A binder at this site on a bacterial HAD-superfamily hydrolase (subfamily IA, variant 1) had to meet two kinds of chemistry at once. Two helical stretches and their adjoining loops set aliphatic side chains, which favor burial, beside charged and polar groups, which need water or a hydrogen-bonding partner. The binder was a 120-residue nanobody. All structures and outcomes here were model predictions, with none tested by experiment.

Target sequence: MAKAVLFDLDGTLLDRDTSIKQFVAAQYDRLITHLNHISKANYISRFIELDCHGHVWKDKVYRELVAEFEIREVSWQALLQDYETQFQGHCVPFPFLVEMLTRLKQQGYSLGIVSNGLGTFQTRAIEGLGIQDYFEVILISEIEQVRKPQAEIFHRAAKRLGVIAKNSVFIGDHPEADIMGAKNVEMKAIWKRSLHWQEAKGADAIIDELDEIPSILQQFESSC

Starting nanobody: EVQLVESGGGLVKPGGSLRLSCAASGFTFSNYDMAWFRQAPGKEREFVSAISSGGKIVYADSVKGRFTISRDNAKNSLYLQMNSLRAEDTAVYYCAAFLFTPYGIGEDYWGQGTLVTVSS

Computed backbone of the complex, before any changes:
Amino acid sequence: MAKAVLFDLDGTLLDRDTSIKQFVAAQYDRLITHLNHISKANYISRFIELDCHGHVWKDKVYRELVAEFEIREVSWQALLQDYETQFQGHCVPFPFLVEMLTRLKQQGYSLGIVSNGLGTFQTRAIEGLGIQDYFEVILISEIEQVRKPQAEIFHRAAKRLGVIAKNSVFIGDHPEADIMGAKNVEMKAIWKRSLHWQEAKGADAIIDELDEIPSILQQFESSC
Amino acid sequence: EVQLVESGGGLVKPGGSLRLSCAASGFTFSNYDMAWFRQAPGKEREFVSAISSGGKIVYADSVKGRFTISRDNAKNSLYLQMNSLRAEDTAVYYCAAFLFTPYGIGEDYWGQGTLVTVSS
């Protein structure tokens, strides 16, 4: 019987694609007198391209933007610091996030987050969503020195929640890091569908919206 | 407490003029880049004009030649003179303040907005 539910952050709870667009648009607007030689659309689209869905370090992204757009009045360090401190105010949740978390807590589930990313940055994003109090554990790969899909991070998360992995459900969007990683430690896995991937082999259920989760968890308990 | 208070909005006929003001308090006005943004019903907020702390001025292409931004650091005030107004200029106009420092880009401030309606 599953009594622990673990979540990925980016692409699962946080609509990172929308959040990045909102942040970059706001950054451009704040700096318009220094960036006006670049169109807003070009600044945003090029940031997103260079970011490569979060797989590129933001110091590299801003170094390349400054060089490519010949930005002379604002350093890449200032842009990076703005990203690190201000992204928190642009965190867009997927629909039904708070309603879903509230229902799971009312149903008695223990909740955790397991995120691949930088410690301070991911912590600020969770705070920006205002959801930190729902979770008994939050594991961030930089802090833990181990990352998804490595088995250790899944076992560590379950242990800190007071359960074993096979009594846990993992919900994520990444077919390999989240779904295959969770299945390799005998967790049940729910794949939140993403435009970035065609399939997630081994998923025990597939969702498009977060409000589908409570009923799926009840089905898992019934079929135990 | 930081405040930006816009005024000067109203109803005006096409081809007319309005002057918007923004009174600022609670921060060192002369250190901030100041800007006007606008939002028409059902549309995203869009840039109108900005004036940096150093006096550099930028206009959106749609308002160049018709709008004039200015600031008065002694009065902590930002202005937008709007001439040759068109129906598409109808929007809520927002005053904004942005801080750029050697240590990064600071917190931004926004006013509550003033409505400009351009109608026959």
């Amino acid at each position: 019987m599953a009594k622990a539910v673990l979540f990925d952050l980016d692409g699962t709870l946080l609509d990172r694609d929308t959040s990045i667009k909102q942040f970059v648009a706001a950054q451009y607007d704040r700096l318009i007198t220094h960036l006006n030689h670049i169109s807003k659309a070009n600044y945003i689209s090029r940031f997103i391209e260079l970011d490569c869905h979060g797989h590129v370090w933001k110091d590299k992204v801003y170094r390349e933007l400054v060089a490519e757009f010949e930005i002379r009045e604002v350093s890449w360090q200032a842009l990076l610091q703005d990203y690190e401190t201000q992204f928190q105010g642009h965190c867009v949740p997927f629909p039904f996030l708070v309603e879903m978390l509230t229902r799971l807590k009312q149903q008695g589930y223990s909740l955790g987050i397991v995120s691949n990313g930088l410690g301070t940055f991911q912590t600020r994003a969770i705070e920006g969503l205002g959801i930190q109090d729902y979770f008994e554990v939050i594991l961030i790969s930089e802090i833990e020195q181990v990352r998804k899909p490595q088995a250790e991070i899944f076992h560590r998360a379950a242990k800190r929640l007071g359960v074993i992995a096979k009594n846990s459900v993992f919900i994520g969007d990444h077919p390999e890091a989240d779904i295959m990683g969770a299945k390799n430690v005998e967790m049940k896995a729910i794949w939140k569908r993403s435009l970035h991937w065609q399939e997630a082999k081994g998923a025990d259920a597939i969702i498009d919206e977060l409000d589908e989760i409570p009923s799926i968890l009840q089905q898992f308990e019934s079929s135990c | 407490e930081v405040q930006l208070v816009e005024s000067g909005g109203g109803l005006v006929k096409p081809g007319g003029s309005l002057r918007l003001s923004c009174a600022a308090s609670g921060f060192t006005f002369s250190n901030y880049d100041m800007a006007w943004f606008r939002q028409a019903p059902g549309k995203e907020r869009e840039f109108v004009s900005a004036i940096s702390s150093g006096g550099k001025i930028v206009y959106a292409d749609s308002v160049k030649g018709r709008f004039t931004i200015s600031r008065d650091n002694a009065k902590n005030s930002l202005y937008l003179q709007m001439n040759s107004l068109r129906a598409e200029d109808t929007a809520v106009y927002y005053c904004a303040a942005f801080l750029f420092t050697p240590y990064g880009i600071g917190e931004d401030y926004w006013g509550q907005g003033t409505l400009v309606t351009v109608s026959s």

Numbering ran sequentially along each chain, without an antibody scheme. Each design was made from the best one so far, called the parent, and compared with it.

The first design carried I105->W in the binder's CDR3, where isoleucine had rested against target L31, L79 and D82. With this swap introduced, the predicted verdict was impaired binding. No reliable pose emerged, possibly because the indole was too bulky to fit between the helices.

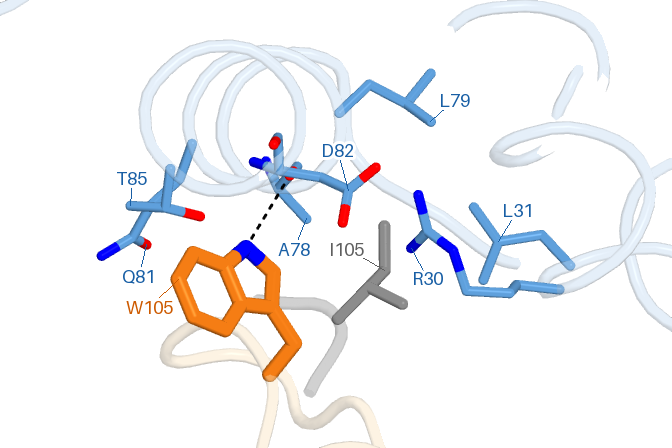
The I105->W swap, with the old side chain gray, the new one orange, and target residues including L31, L79 and D82 blue. Each close-up shows one of several predicted models, with close polar atoms joined by dashes; the discussion ignores those that don't recur across predictions.

In CDR2, S52->L replaced a serine that lay against target T33. It seemed from the model that this swap was unfavorable to binding. The nanobody could not be placed with confidence, suggesting little room for leucine there.

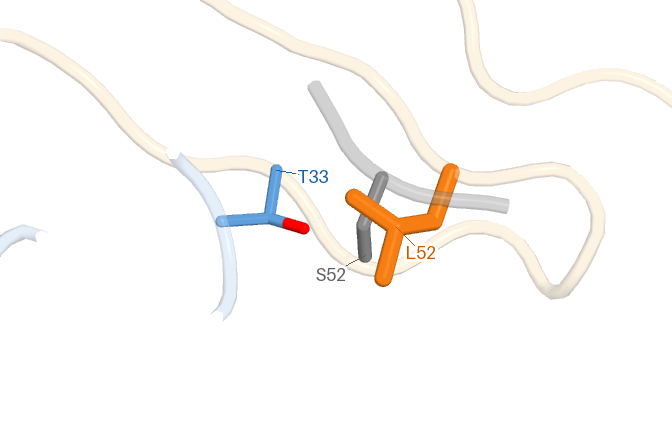
The S52->L swap beside target T33.

F100->M exchanged a CDR3 ring that touched target V74. The swap probably impaired predicted binding. The pose became uncertain, and flexible methionine may have supported the loop less well than the ring.

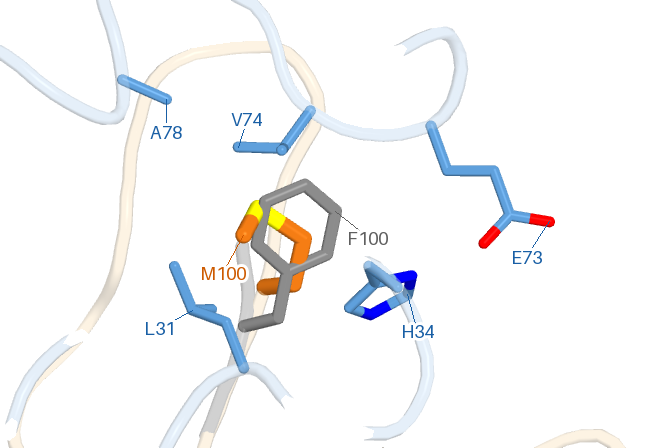
The F100->M swap near target L31, H34 and V74.

D108->P replaced a CDR3 aspartate that leaned on target R30. For this variant, modelled binding probably improved, and it became the parent. The proline met target Q86, while binder I105 gained contact with target A78 and a backbone hydrogen bond to Q81. Proline's restricted backbone may have settled the loop against that helix.

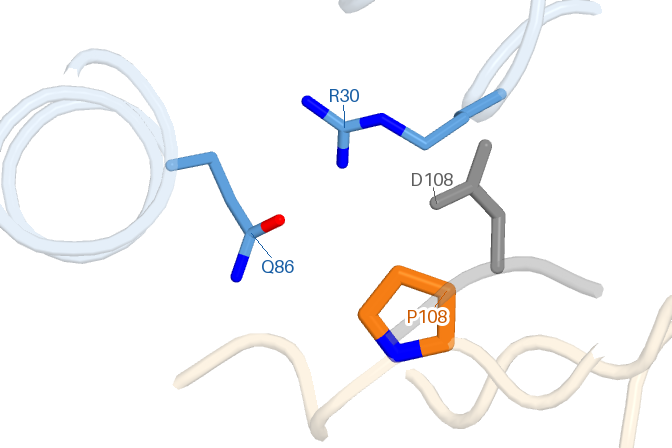
The D108->P swap with target R30 and Q86.

The next design combined F100->I and E107->P in CDR3. In the parent, F100 now lay against target L31 and H34, and E107 only grazed target Q86. The double mutant was expected to bind far more avidly, and both swaps were carried forward. I100 kept the ring's partners, and P107 had no steady contact. The backbone of binder P102 gained hydrogen bonds to target S75, and binder P108 reached target R30. A better-shaped loop was a plausible cause, but neither swap could be credited alone.

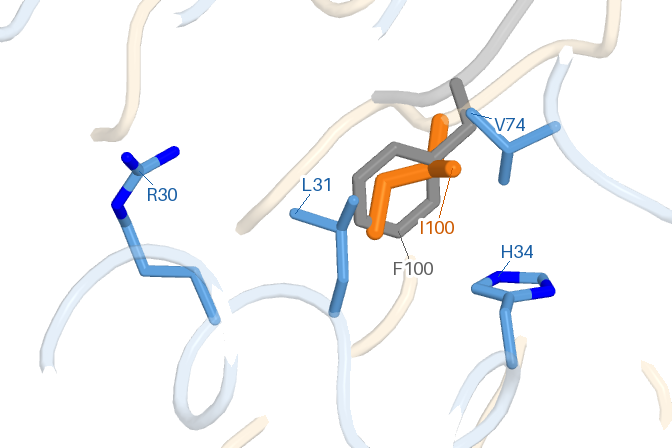
The F100->I swap among target R30, L31, H34 and V74.

F98->Y and I100->G together changed CDR3 residues that had touched target R30 and target L31 and H34, respectively. With both introduced, the computed verdict was severe impairment. No dependable pose remained. Glycine may have cost packing and loosened the loop, though tyrosine's added hydroxyl could also have contributed.

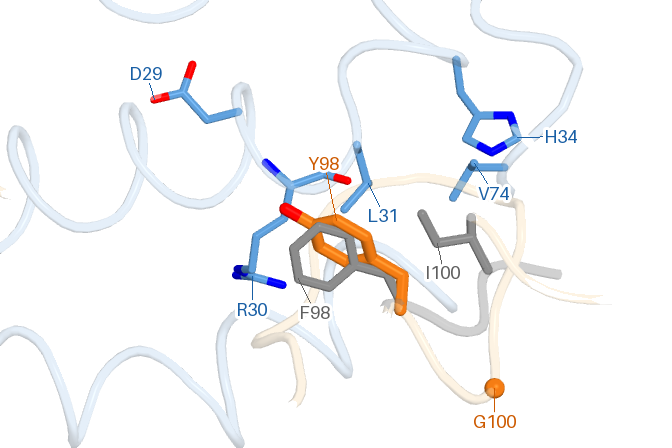
F98->Y and I100->G laid onto the parent's pose, near target R30, L31 and H34.

I100->R alone replaced the isoleucine lying against target L31 and H34. Placed in the parent, it seemed highly unfavorable to predicted binding. The complex had no clear arrangement, perhaps because a long cation suited neither the nonpolar patch nor nearby target R30.

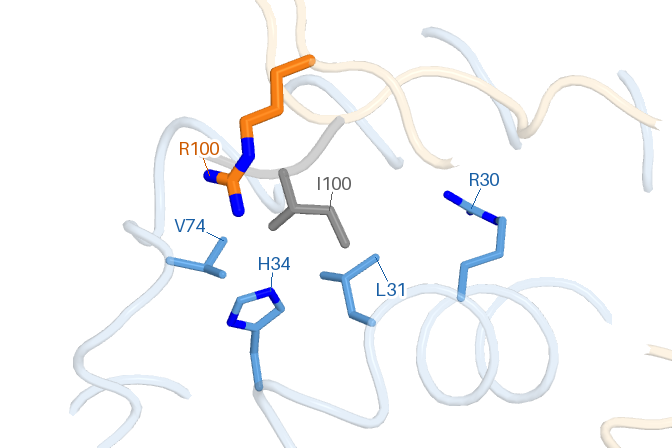
I100->R laid onto the parent's pose, with target R30, L31, H34 and V74.

I105->L moved the branch of a side chain that contacted target L31, A78 and D82, at a residue whose backbone bonded to target Q81. This probably weakened modelled binding. Leucine kept all those contacts, but the backbone-to-backbone hydrogen bond between binder P102 and target S75 disappeared, suggesting that its shape had shifted the loop.

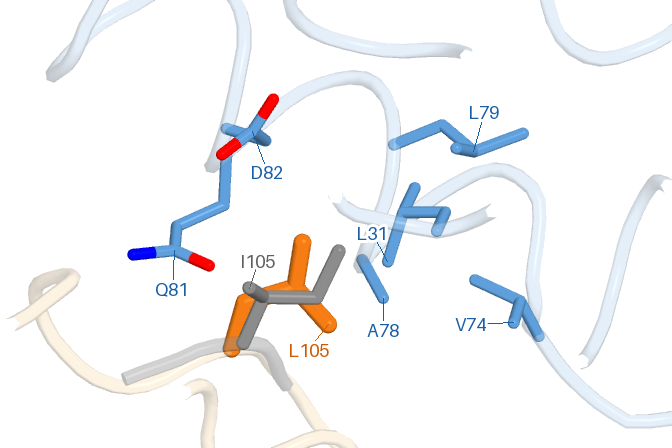
The I105->L swap near target L31, A78, Q81 and D82.

I105->V shortened the same isoleucine, with the same target partners. For this variant, predicted binding probably deteriorated. Valine held on to target A78, D82 and Q81 but lost L31, apparently being too short to reach it.

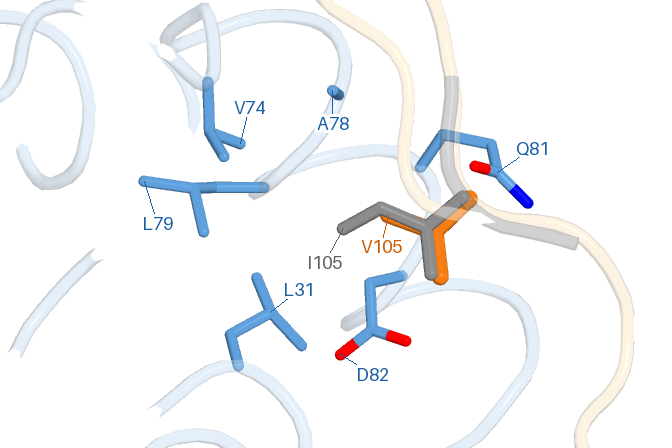
The I105->V swap near target L31, A78, Q81 and D82.

P108->S replaced the CDR3 proline seated against target R30 and Q86. The mutant was expected to bind less avidly than the parent. Serine only brushed R30, and binder framework residue F47 lost contact with target D29. The ring had likely supplied both packing surface and backbone restraint.

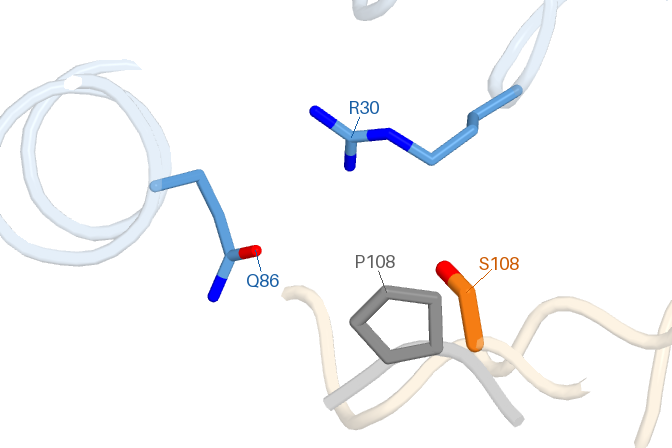
The P108->S swap with target R30 and Q86.

P102->A changed the CDR3 residue whose backbone hydrogen-bonded to target S75. With alanine introduced, the predicted verdict was essentially no change in binding, and the parent was retained. The bonds persisted, so they apparently did not require the proline ring.

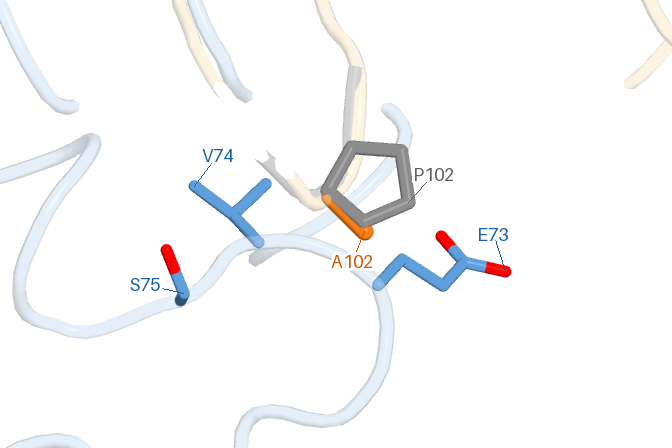
The P102->A swap beside target E73, V74 and S75.

Another design paired K56->D in CDR2 with P102->S. The lysine had lain along target T33 and hydrogen-bonded to its backbone and to N36, while the proline had bonded to target S75. In the model, the pair seemed unfavorable to binding. Aspartate scarcely reached T33, and serine kept a hydrogen bond to S75 but lost the backbone-to-backbone one. Losing lysine's long hydrogen-bond donor was a plausible cost, although the two effects could not be separated.

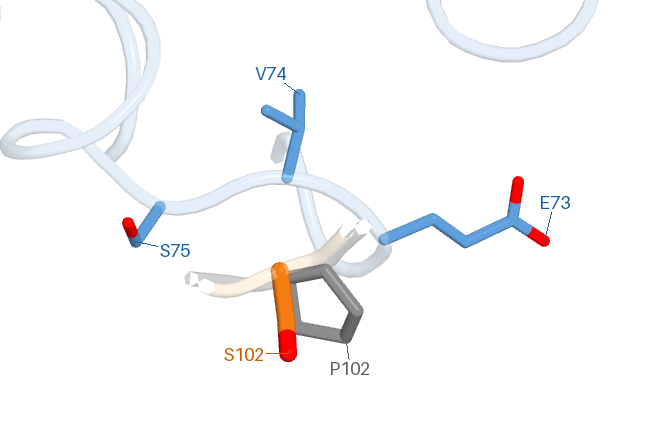
The P102->S swap beside target E73, V74 and S75.

T101->W replaced a CDR3 threonine in glancing contact with target E73, V74 and A78. It probably impaired computed binding. Tryptophan skimmed only E73, and such faint contacts did not explain the result.

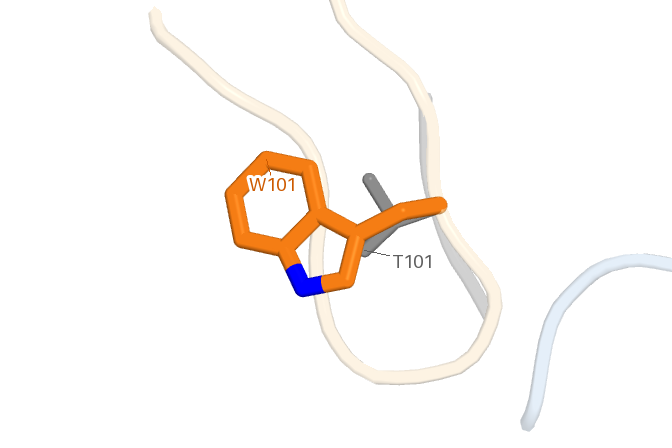
The T101->W swap, with no target residue close enough to be drawn.

A50->R changed a CDR2 alanine that lightly touched target I32 and T33. For this variant, modelled binding probably deteriorated sharply. No trustworthy pose was found, and arginine may have crowded a place where the target helix passed close to the nanobody.

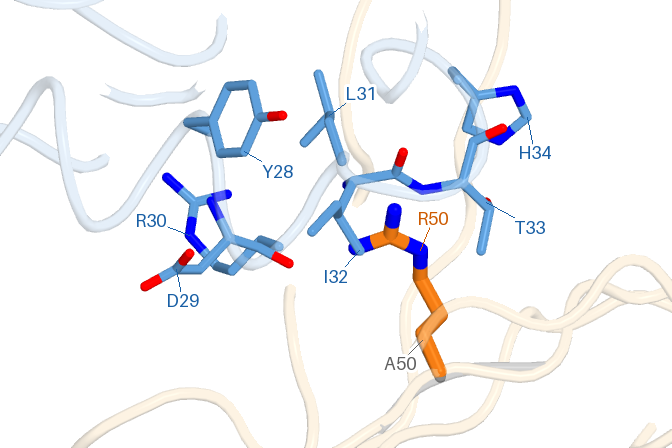
A50->R laid onto the parent's pose, near target D29, I32 and T33.

G104->Y added a side chain in CDR3, where glycine had hardly met target A78 and Q81. The mutant was expected to bind more avidly, and it became the parent. Tyrosine settled against Q81, and binder I105 picked up target L79. The ring likely widened the contact along that helix.

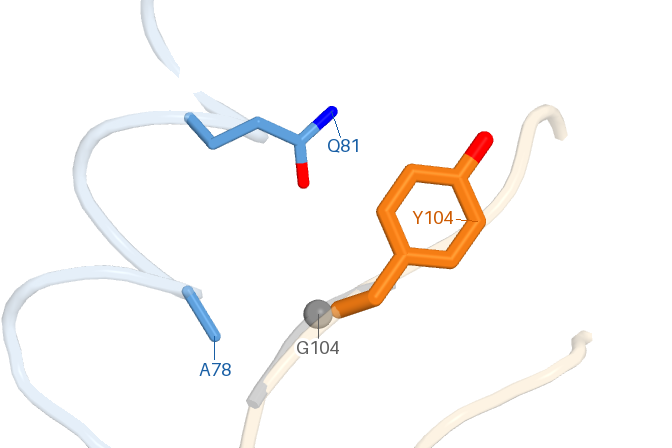
The G104->Y swap with target A78 and Q81.

S52->A and F98->L together altered the CDR2 serine on target T33 and the CDR3 phenylalanine on target R30. With these swaps introduced, the predicted verdict was impaired binding. Both new residues kept the same partners, so the contacts gave no explanation, and neither swap could be singled out.

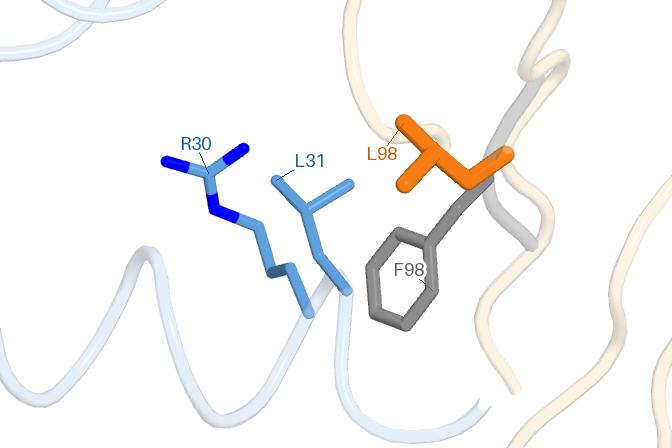
The F98->L swap near target R30 and L31.

The best design overall carried F100->I, G104->Y, E107->P and D108->P. It had a confidently modelled interface and was predicted to bind far better than the start.

Final nanobody: EVQLVESGGGLVKPGGSLRLSCAASGFTFSNYDMAWFRQAPGKEREFVSAISSGGKIVYADSVKGRFTISRDNAKNSLYLQMNSLRAEDTAVYYCAAFLITPYYIGPPYWGQGTLVTVSS

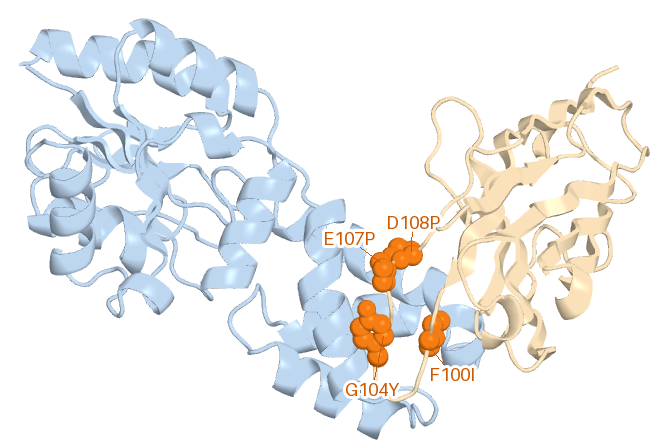
The whole final complex, with the target pale blue, the binder pale orange, and side chains that differ from the start as orange spheres.

The predictions favored a binder that covered both helices. Along target D29 to N36, they favored framework aromatics at binder F37 and F47, nonpolar packing from V58, and hydrogen-bonding side chains at D33 and K56. In CDR3, they favored phenylalanine at 98 against target R30, isoleucine at 100 against target L31 and H34, tyrosine at 104 against target Q81, and isoleucine at 105 bridging the helices. Proline was preferred at 108, while proline at 107 was supported only together with I100. Binder position 102 bonded to target S75 through its backbone and accepted proline or alanine. The predictions argued against large residues at binder positions 50, 52 and 101, against arginine or methionine at 100, and against tryptophan or even the close relatives leucine and valine at 105.